# Antibody variants against a VRR-NUC domain-containing protein

The target is a VRR-NUC domain-containing protein: MTYEEMKAKYCGTNIRRKPKSEEHKIQASCIRWFRLQYPQLRNILFAVPNAARRSARNGAYMKEEGMLSGVADLILLKSNRFYGALCIEMKKPGEYQRTVQKEWQKECEAAGNKYVVCRSLDDFIKVVTDYLNNM

The starting antibody Fv, numbered sequentially along each chain: VH: QVELVQSGAEVKKPGESLKISCKGSGYTFTHYNIGWVRQAPGKGLEWMGEIYPQFDAIEYSPSFQGQVTISADKSISTAYLQWSSLKASDTAMYYCARVNIRGLALDYWGQGTLVTVSS VL: DIALTQPASVSGSPGQSITISCTGTSSDTDELEFLSWYQQHPGKAPKLMIYEVSKRPSGVSNRFSGSKSGNTASLTISGLQAEDEADYYCSSAKENPYVRVFGGGTKLTVL

Backbone model:
């Protein structure tokens, strides 16, 4: 199953998408940059499904399969010298984490991972390159 | 200043092995991908593959998968391109180039290594 | 099946402006987001002239500019000079599968 097929299946949406939001455009640019910059690691950075507006049945089904509220939007599953993985929350400029995201951040960091909020492609490039350069 | 210096020209016979090198200086070698580009006589540029030396992680062009081996030695900041059995069709100029972080372009190039394979 | 199509040759006179096109195979405008241009003189390694469609590296003359419209990128050289006579390649990459591609090259002749 491809990433796009998995995303469509578990987010409860078909391949035809809503109009793109500002956050979606930023995240898509980040993903495209990463896959072109580090093609060797293309399968190690992935999105965590976080679909808003699910049916109660679809939401309950995903929770039974282990879906959690507040998880970062992206995970780079590669350890560096200091951390086990890099977790990235994508936000548009001027937007802040919700309470459940801050709670998950604390648990993520306590487990030995790095958690960062990115609001632009420039933020993402700096965060990812700094992370991968600390080996 | 960033510099990529390649090993010298090679004249080989079909069936011989060859390993050519590309030494990077003036930057942190492990932070950047290094690509290999072929140019057959009178022809255009062809991407062969690239290596991320930090993890020895390699991506090959489908056209060259199984035909060459790309590797690196981080301790001497050097990338390699290697053939186990050369063919006459391997006659070409071979360039290494560094991949720029921001623009994903090949921002610095080696001077090239001419490989001539003939009986 | 990514391909970048360039004209085989273009020509111009000293002082003129010329444009070299590079056309992708898809109407997906993201295909050219990180497109780059290279200049190659005979017997020399290629040199990066433009990256990210329109950005110039340090040390490259502002006579060279890049732009994009739809699925076609353009390299424009103003104030054409004899030393601009060279081969020019565009390049981009596709993900999934990952492939870095060069255009077929354009020979610029300065008359």
């Amino acid at each position: 199953m491809t990433y796009e097929e998995m995303k469509a299946k578990y987010c409860g949406t078909n391949i035809r998408r809503k109009p793109k939001s500002e956050e979606h455009k930023i995240q898509a640019s980040c993903i495209r940059w990463f896959r072109l910059q580090y093609p060797q690691l293309r399968n190690i950075l992935f999105a965590v499904p976080n679909a808003a507006r699910r049916s109660a049945r679809n939401g309950a089904y995903m929770k039974e399969e282990g879906m959690l509220s507040g998880v970062a939007d992206l995970i780079l599953l590669k350890s560096n010298r200091f951390y086990g993985a890099l977790c990235i929350e994508m936000k548009k400029p001027g937007e802040y984490q919700r309470t459940v995201q801050k709670e998950w951040q604390k648990e993520c960091e306590a487990a030995g991972n790095k958690y960062v909020v990115c609001r632009s492609l420039d933020d993402f490039i700096k965060v990812v390159t700094d992370y991968l350069n600390n080996m | 200043q960033v510099e990529l210096v390649q090993s010298g020209a090679e004249v080989k016979k079909p069936g011989e092995s060859l390993k050519i090198s590309c030494k990077g200086s003036g930057y942190t070698f492990t932070h950047y991908n290094i690509g290999w580009v072929r140019q057959a006589p009178g022809k255009g540029l062809e991407w062969m593959g690239e290596i991320y030396p930090q993890f020895d992680a390699i991506e090959y062009s489908p056209s060259f998968q199984g035909q060459v081996t790309i590797s690196a030695d981080k301790s001497i900041s050097t990338a390699y391109l290697q053939w186990s059995s050369l063919k006459a069709s391997d006659t070409a100029m071979y360039y290494c180039a560094r991949v720029n972080i921001r623009g994903l372009a090949l921002d610095y190039w080696g001077q090239g290594t001419l490989v001539t394979v003939s009986s | 099946d990514i391909a970048l199509t360039q004209p085989a040759s273009v020509s111009g006179s000293p002082g003129q402006s010329i444009t070299i096109s590079c056309t992708g195979t898809s109407s997906d405008t993201d295909e050219l987001e990180f497109l780059s241009w290279y200049q190659q003189h005979p017997g020399k390694a290629p040199k990066l002239m433009i990256y990210e469609v329109s950005k110039r590296p340090s040390g490259v003359s502002n006579r060279f500019s890049g732009s994009k419209s739809g699925n076609t990128a353009s390299l424009t050289i103003s104030g054409l000079q004899a030393e601009d006579e060279a081969d020019y390649y565009c390049s981009s990459a596709k993900e999934n599968p990952y492939v870095r591609v060069f255009g077929g090259g354009t020979k610029l002749t300065v008359l």

All structures and binding effects here are computed, and would need confirming by experiment.

## Around target residues 36 to 41

The first variant is heavy-chain Y52->R + light-chain F34->A + Y98->E. The original rings rest on target Y38 and L41, W33 and L36, and L36 and P39, respectively. Under these mutations, predicted affinity moves sharply downward. No reliable pose emerges; losing so much aromatic packing at once is a plausible cause.

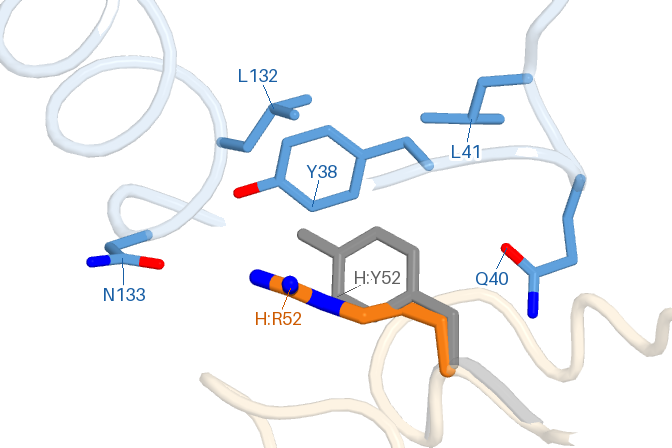
Heavy-chain Y52->R overlaid on the earlier pose near target Y38 and L41, with the old side chain gray, the new one orange and target residues blue. In every panel, a dashed line is a polar contact in that particular model; some don't hold up in repeat predictions, and the text doesn't count them.

Heavy-chain N33->S shortens a residue that hydrogen-bonds to target Q40 and the Q37 backbone. If the binder takes it on, engagement will likely be preserved. Serine makes no lasting contact, so those bonds appear dispensable. The starting design remains the current lead.

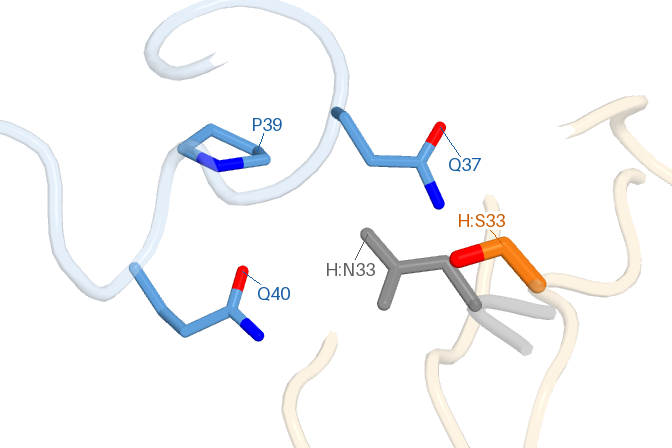
Heavy-chain N33->S near target Q37, P39 and Q40.

Next comes heavy-chain Y52->F + F55->N + L104->V + light-chain D30->I. The old rings share target L41, the leucine covers W33, L36 and Q37, and the aspartate meets R32. Should these be adopted, the target is expected to be held about equally tightly, so the current lead stays. Contacts thin at positions 55, 104 and 30, perhaps offset by new hydrogen bonds to target L36 and Q37.

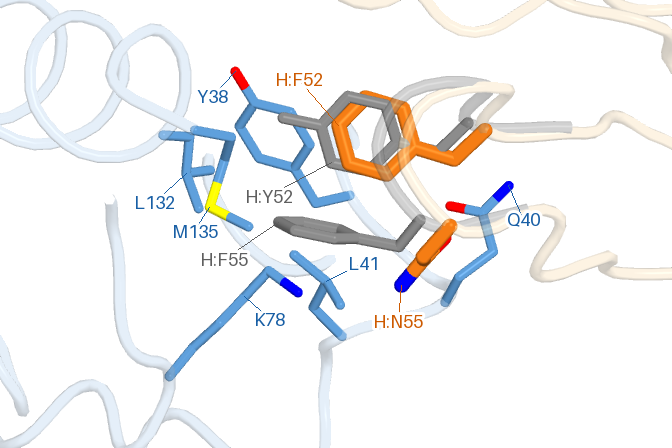
Heavy-chain Y52->F + F55->N near target Y38, Q40, L41 and K78.

## The first and second loops of the antibody

Heavy-chain H31->N replaces a ring lying against target N133. Predicted binding under this mutation is impaired. Asparagine still reaches N133, but heavy-chain Q54 and F55 lose their hold on target L132, suggesting an indirect cost.

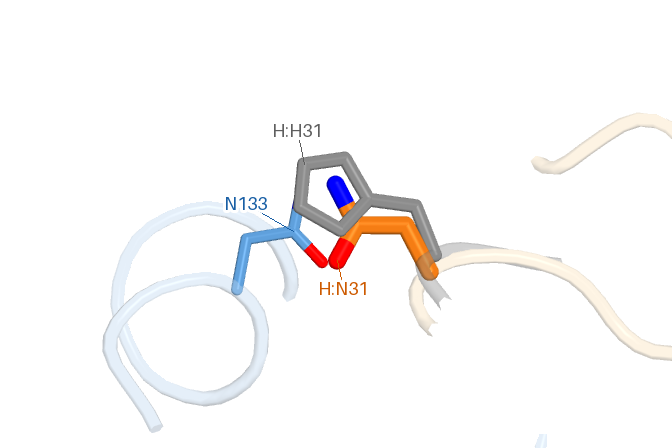
Heavy-chain H31->N beside target N133.

Heavy-chain Y52->N removes the ring touching target Y38 and L41. Under it, predicted affinity moves upward, and this variant becomes the current lead. Asparagine only grazes the target, and heavy-chain N33 loses its hydrogen bonds, but heavy-chain F55 now reaches target Y38. The smaller residue may let its neighbor settle.

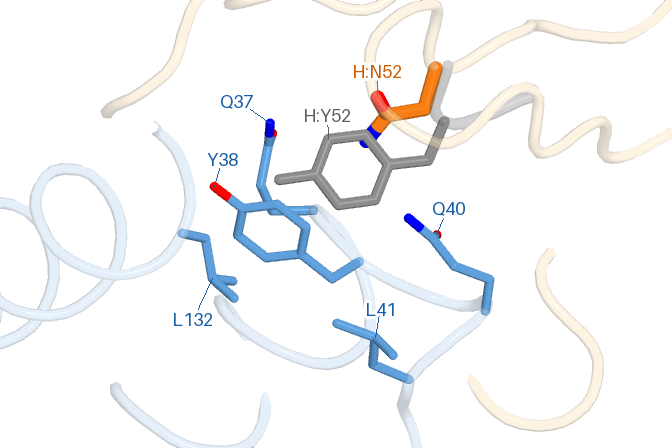
Heavy-chain Y52->N near target Q37, Y38 and Q40.

Light-chain F34->I changes a residue spanning target R32, W33, L36 and L121. If the binder takes this on, engagement will likely be impaired. Isoleucine keeps only L36, and light-chain E33 lets go of target S29. A broad ring probably covers this patch better than a short, branched chain.

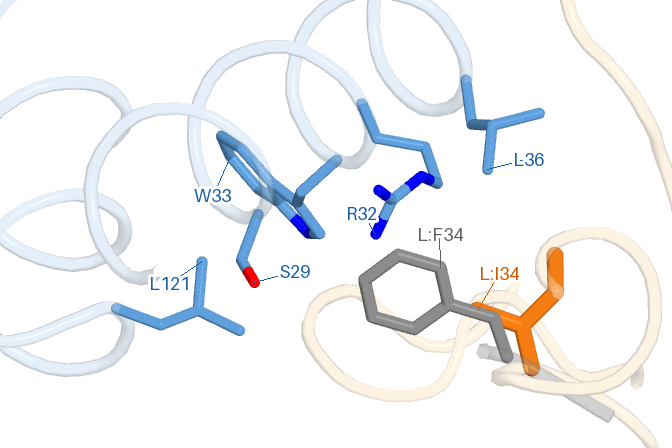
Light-chain F34->I among target R32, W33, L36 and L121.

In heavy-chain N52->Q + F55->Y + N100->Y + light-chain D30->E, both original asparagines skim target Q37, the phenylalanine touches Y38, and the aspartate pairs with R32. Should these be adopted, the target is predicted to be held far more weakly. The Y38 packing and R32 salt bridge disappear, which may contribute, though no single mutation can be blamed.

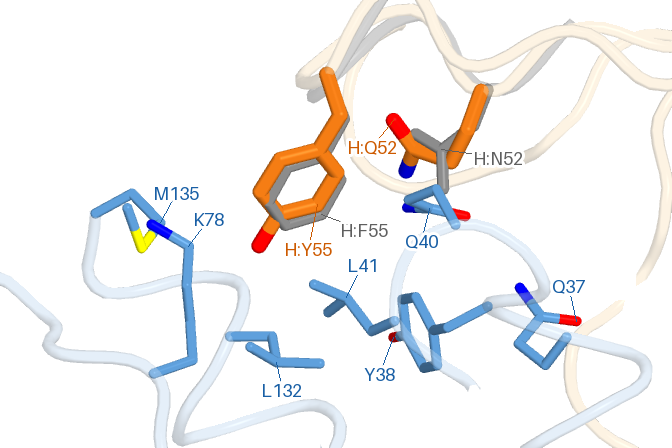
Heavy-chain F55->Y + N52->Q near target Q37, Y38 and Q40.

Heavy-chain A57->P alters a contact with target Q40. Computed binding under this mutation is impaired. Proline keeps that contact and others form nearby, but heavy-chain Q54 loses its hydrogen bond to the target L132 backbone. Proline's rigidity may reshape the loop.

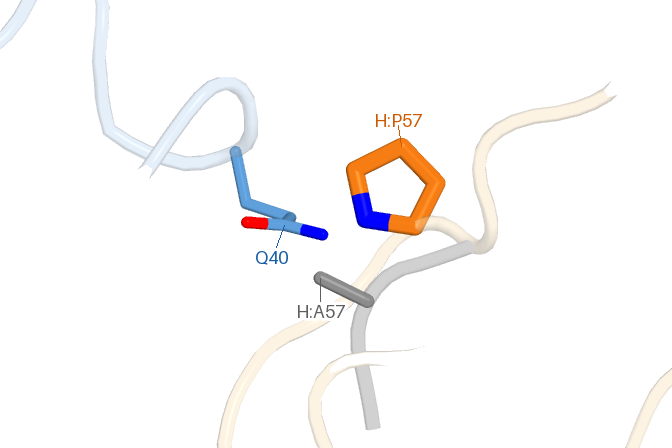
Heavy-chain A57->P beside target Q40, with the old binder overlaid on the new pose.

## The third heavy-chain loop and the target helices

Consider heavy-chain Q54->N + V99->L + R102->F. The glutamine bonds to the target L132 backbone, the valine has no stable partner, and the arginine touches L121 and pairs with D122. Under this set, predicted affinity moves upward, and all three join the current lead. Heavy-chain N54 keeps the bond and L99 stays out of contact, while F102 lies across target D122, I125 and K126. Heavy-chain I101 also gains target I125 and T129, so broader packing may outweigh the lost salt bridge.

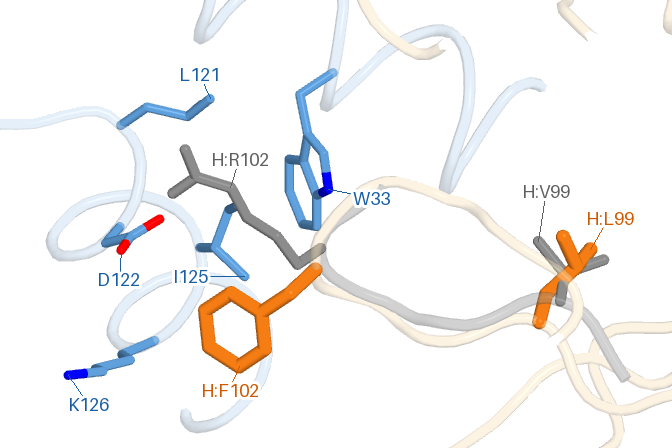
Heavy-chain R102->F + V99->L with target D122, I125 and K126.

Heavy-chain N54->V + L104->R + light-chain E95->R changes, respectively, the partners of target L132, of W33, L36 and Q37, and of R35 and L36. If the binder takes these on, engagement will likely be severely impaired. No dependable pose is available, but charge on a greasy patch and arginine facing target R35 are both plausible liabilities.

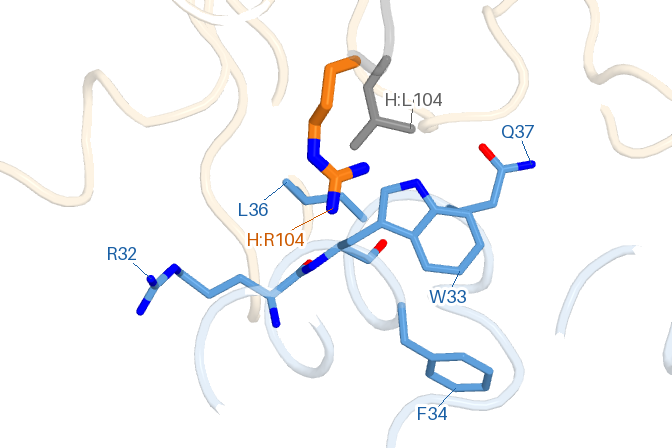
Heavy-chain L104->R overlaid on the earlier pose near target W33, L36 and Q37.

In heavy-chain I58->T + light-chain E33->L + A93->L, the isoleucine lacks a lasting contact, the glutamate bonds to target S29 and R32, and the alanine touches L36. Should these be adopted, the target is expected to be held more weakly. Light-chain L93 retains target L36, but light-chain positions 30 and 33 both lose salt bridges to R32, a possible cause.

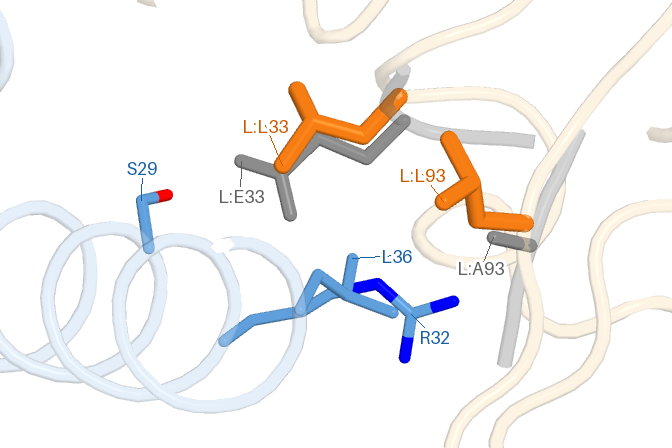
Light-chain E33->L + A93->L near target S29, R32 and L36.

Heavy-chain T30->V + N54->F + F102->S alters a glancing contact with target N133, the bond to L132, and the packing around I125. Predicted binding under these mutations is impaired. Valine has no steady partner, the new phenylalanine trades the bond for N133 packing, and serine only brushes W33 and I125. Serine is probably too small to cover this helix.

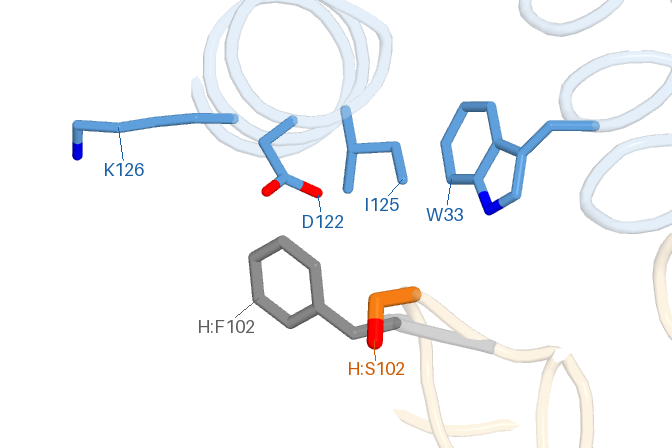
Heavy-chain F102->S near target W33, D122, I125 and K126.

Heavy-chain N54->E + I101->L + L104->F involves the bond to target L132, the isoleucine on I125 and T129, and the leucine on W33, L36 and Q37. Under this set, modelled affinity moves downward. Phenylalanine keeps the same partners, but glutamate loses the bond and the new leucine exchanges I125 for Q37. Either loss could matter.

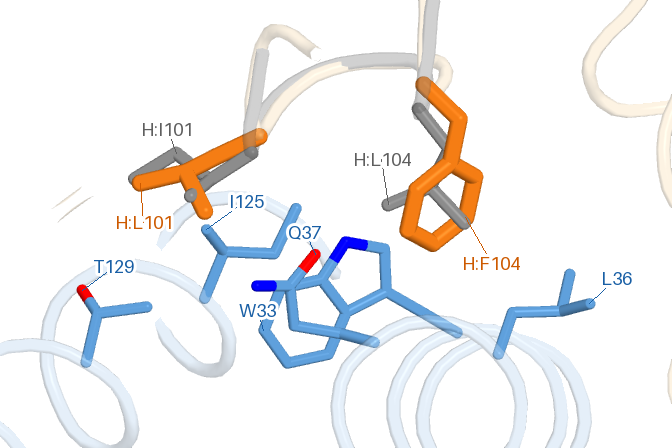
Heavy-chain I101->L + L104->F among target W33, L36, Q37, I125 and T129.

With heavy-chain N52->D + A57->Q + I101->W, the first two original residues sit by target Q40 and the third on I125 and T129. If the binder takes these on, engagement will likely be impaired. Tryptophan keeps T129 and the backbone bond to W33 but loses I125, while light-chain E52 nears the similarly charged target D122. Poorer fit and repulsion may both contribute.

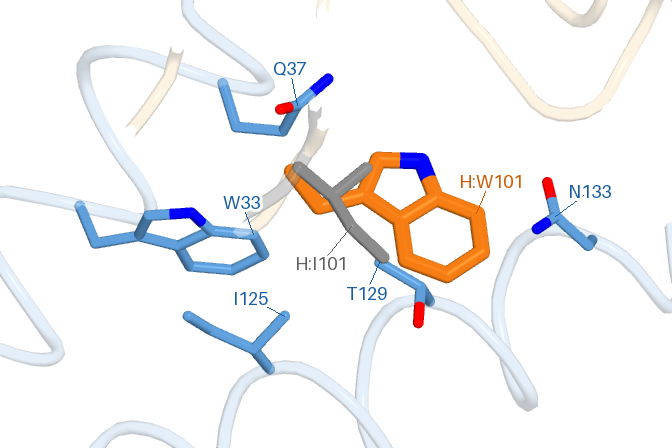
Heavy-chain I101->W near target W33, I125 and T129.

## The third light-chain loop and the target arginines

In heavy-chain L99->K + light-chain A93->L + E95->D + Y98->R, the original leucine has no stable contact. The light-chain residues all touch target L36, with the glutamate also on R35 and the tyrosine on P39. Should these be adopted, the target is predicted to be held more tightly, and all four enter the current lead. Lysine hydrogen-bonds to target Q37, aspartate pairs with R42, and the other two keep their packing partners. The new polar links may outweigh placing light-chain R98 near target R42.

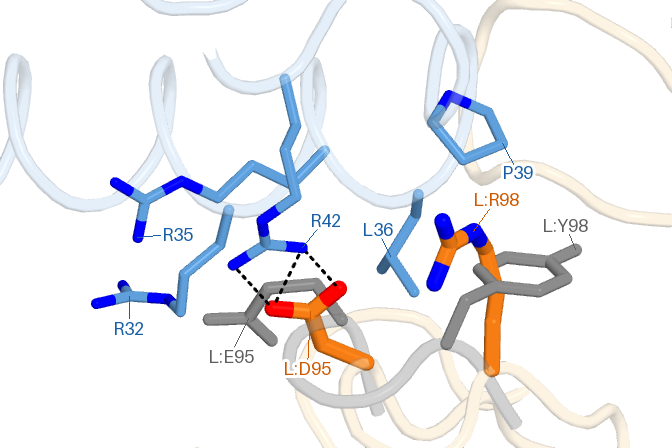
Light-chain Y98->R + E95->D near target R35, L36, P39 and R42.

Heavy-chain N33->R + F55->Y + F102->A + light-chain K94->R changes, respectively, a bond to target Q37, packing around Y38 and L41, packing around I125, and a faint L36 contact. Predicted binding under this set is impaired. Heavy-chain R33 and Y55 form hydrogen bonds, but the packing of both phenylalanines is lost, probably at greater cost.

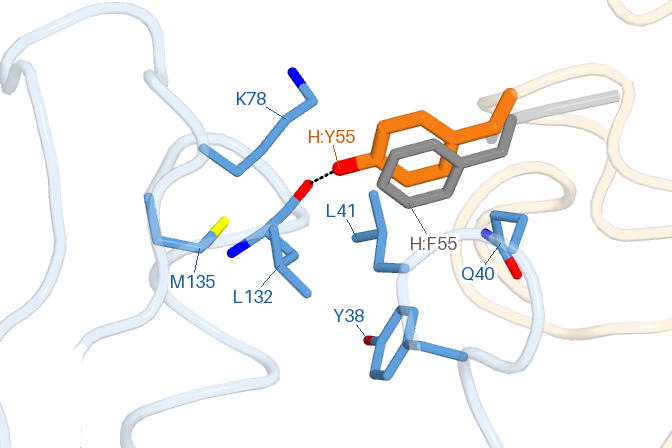
Heavy-chain F55->Y near target Y38, Q40, L41 and L132.

Heavy-chain F102->R + light-chain E33->L + D95->E + R98->Y replaces residues centered on target I125, R32, R42 and P39, respectively. Under these mutations, predicted affinity hardly moves, and the current lead stays. Arginine regains the salt bridge to target D122, and tyrosine bonds to the L36 backbone. Light-chain E95 pairs with target R32 and R35, perhaps compensating for the charge lost at position 33.

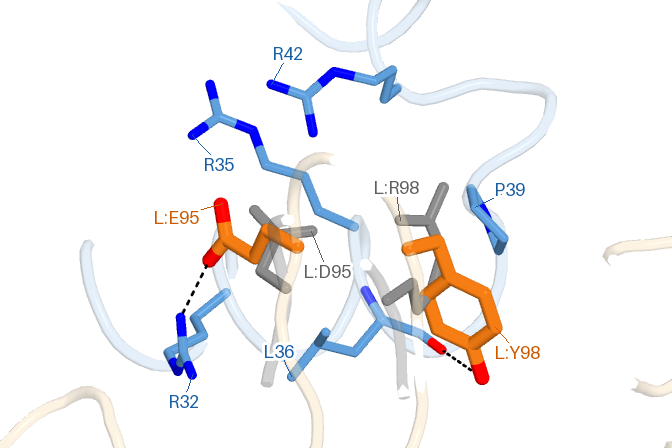
Light-chain D95->E + R98->Y near target R32, R35, L36 and R42.

## The whole interface

The best design, predicted to bind far better than the start, carries heavy-chain Y52->N + Q54->N + V99->K + R102->F + light-chain A93->L + E95->D + Y98->R.

Its sequence: VH: QVELVQSGAEVKKPGESLKISCKGSGYTFTHYNIGWVRQAPGKGLEWMGEINPNFDAIEYSPSFQGQVTISADKSISTAYLQWSSLKASDTAMYYCARKNIFGLALDYWGQGTLVTVSS VL: DIALTQPASVSGSPGQSITISCTGTSSDTDELEFLSWYQQHPGKAPKLMIYEVSKRPSGVSNRFSGSKSGNTASLTISGLQAEDEADYYCSSLKDNPRVRVFGGGTKLTVL

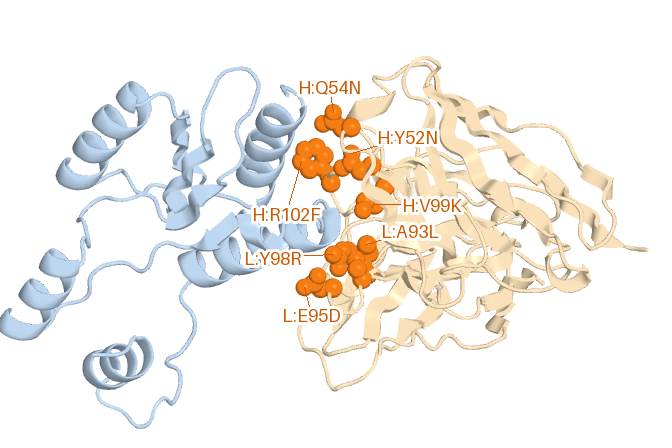
The final complex, with the target pale blue, the binder pale orange and side chains that differ from the start as orange spheres.

The predictions favor hydrophobic cover of target W33 and L36 by heavy-chain L104 and light-chain F34, of Y38 and L41 by heavy-chain F55, and of the I125 helix by heavy-chain I101 and F102. Arginine is also workable at 102, whereas variants with small residues there fare worse.

Around this core, they favor asparagine at heavy-chain 52, the only gain traced to a single mutation, histidine at 31, and an amide at 54 that reaches the target L132 backbone. Acidic residues at light-chain 30, 33 and 95 suit the target's arginines, and heavy-chain K99 offers target Q37 a partner, though that evidence comes from combined mutations.

They disfavor proline at heavy-chain 57, losing the ring at light-chain 34, and combinations that strip several aromatic contacts or put arginine at heavy-chain 104 and light-chain 95.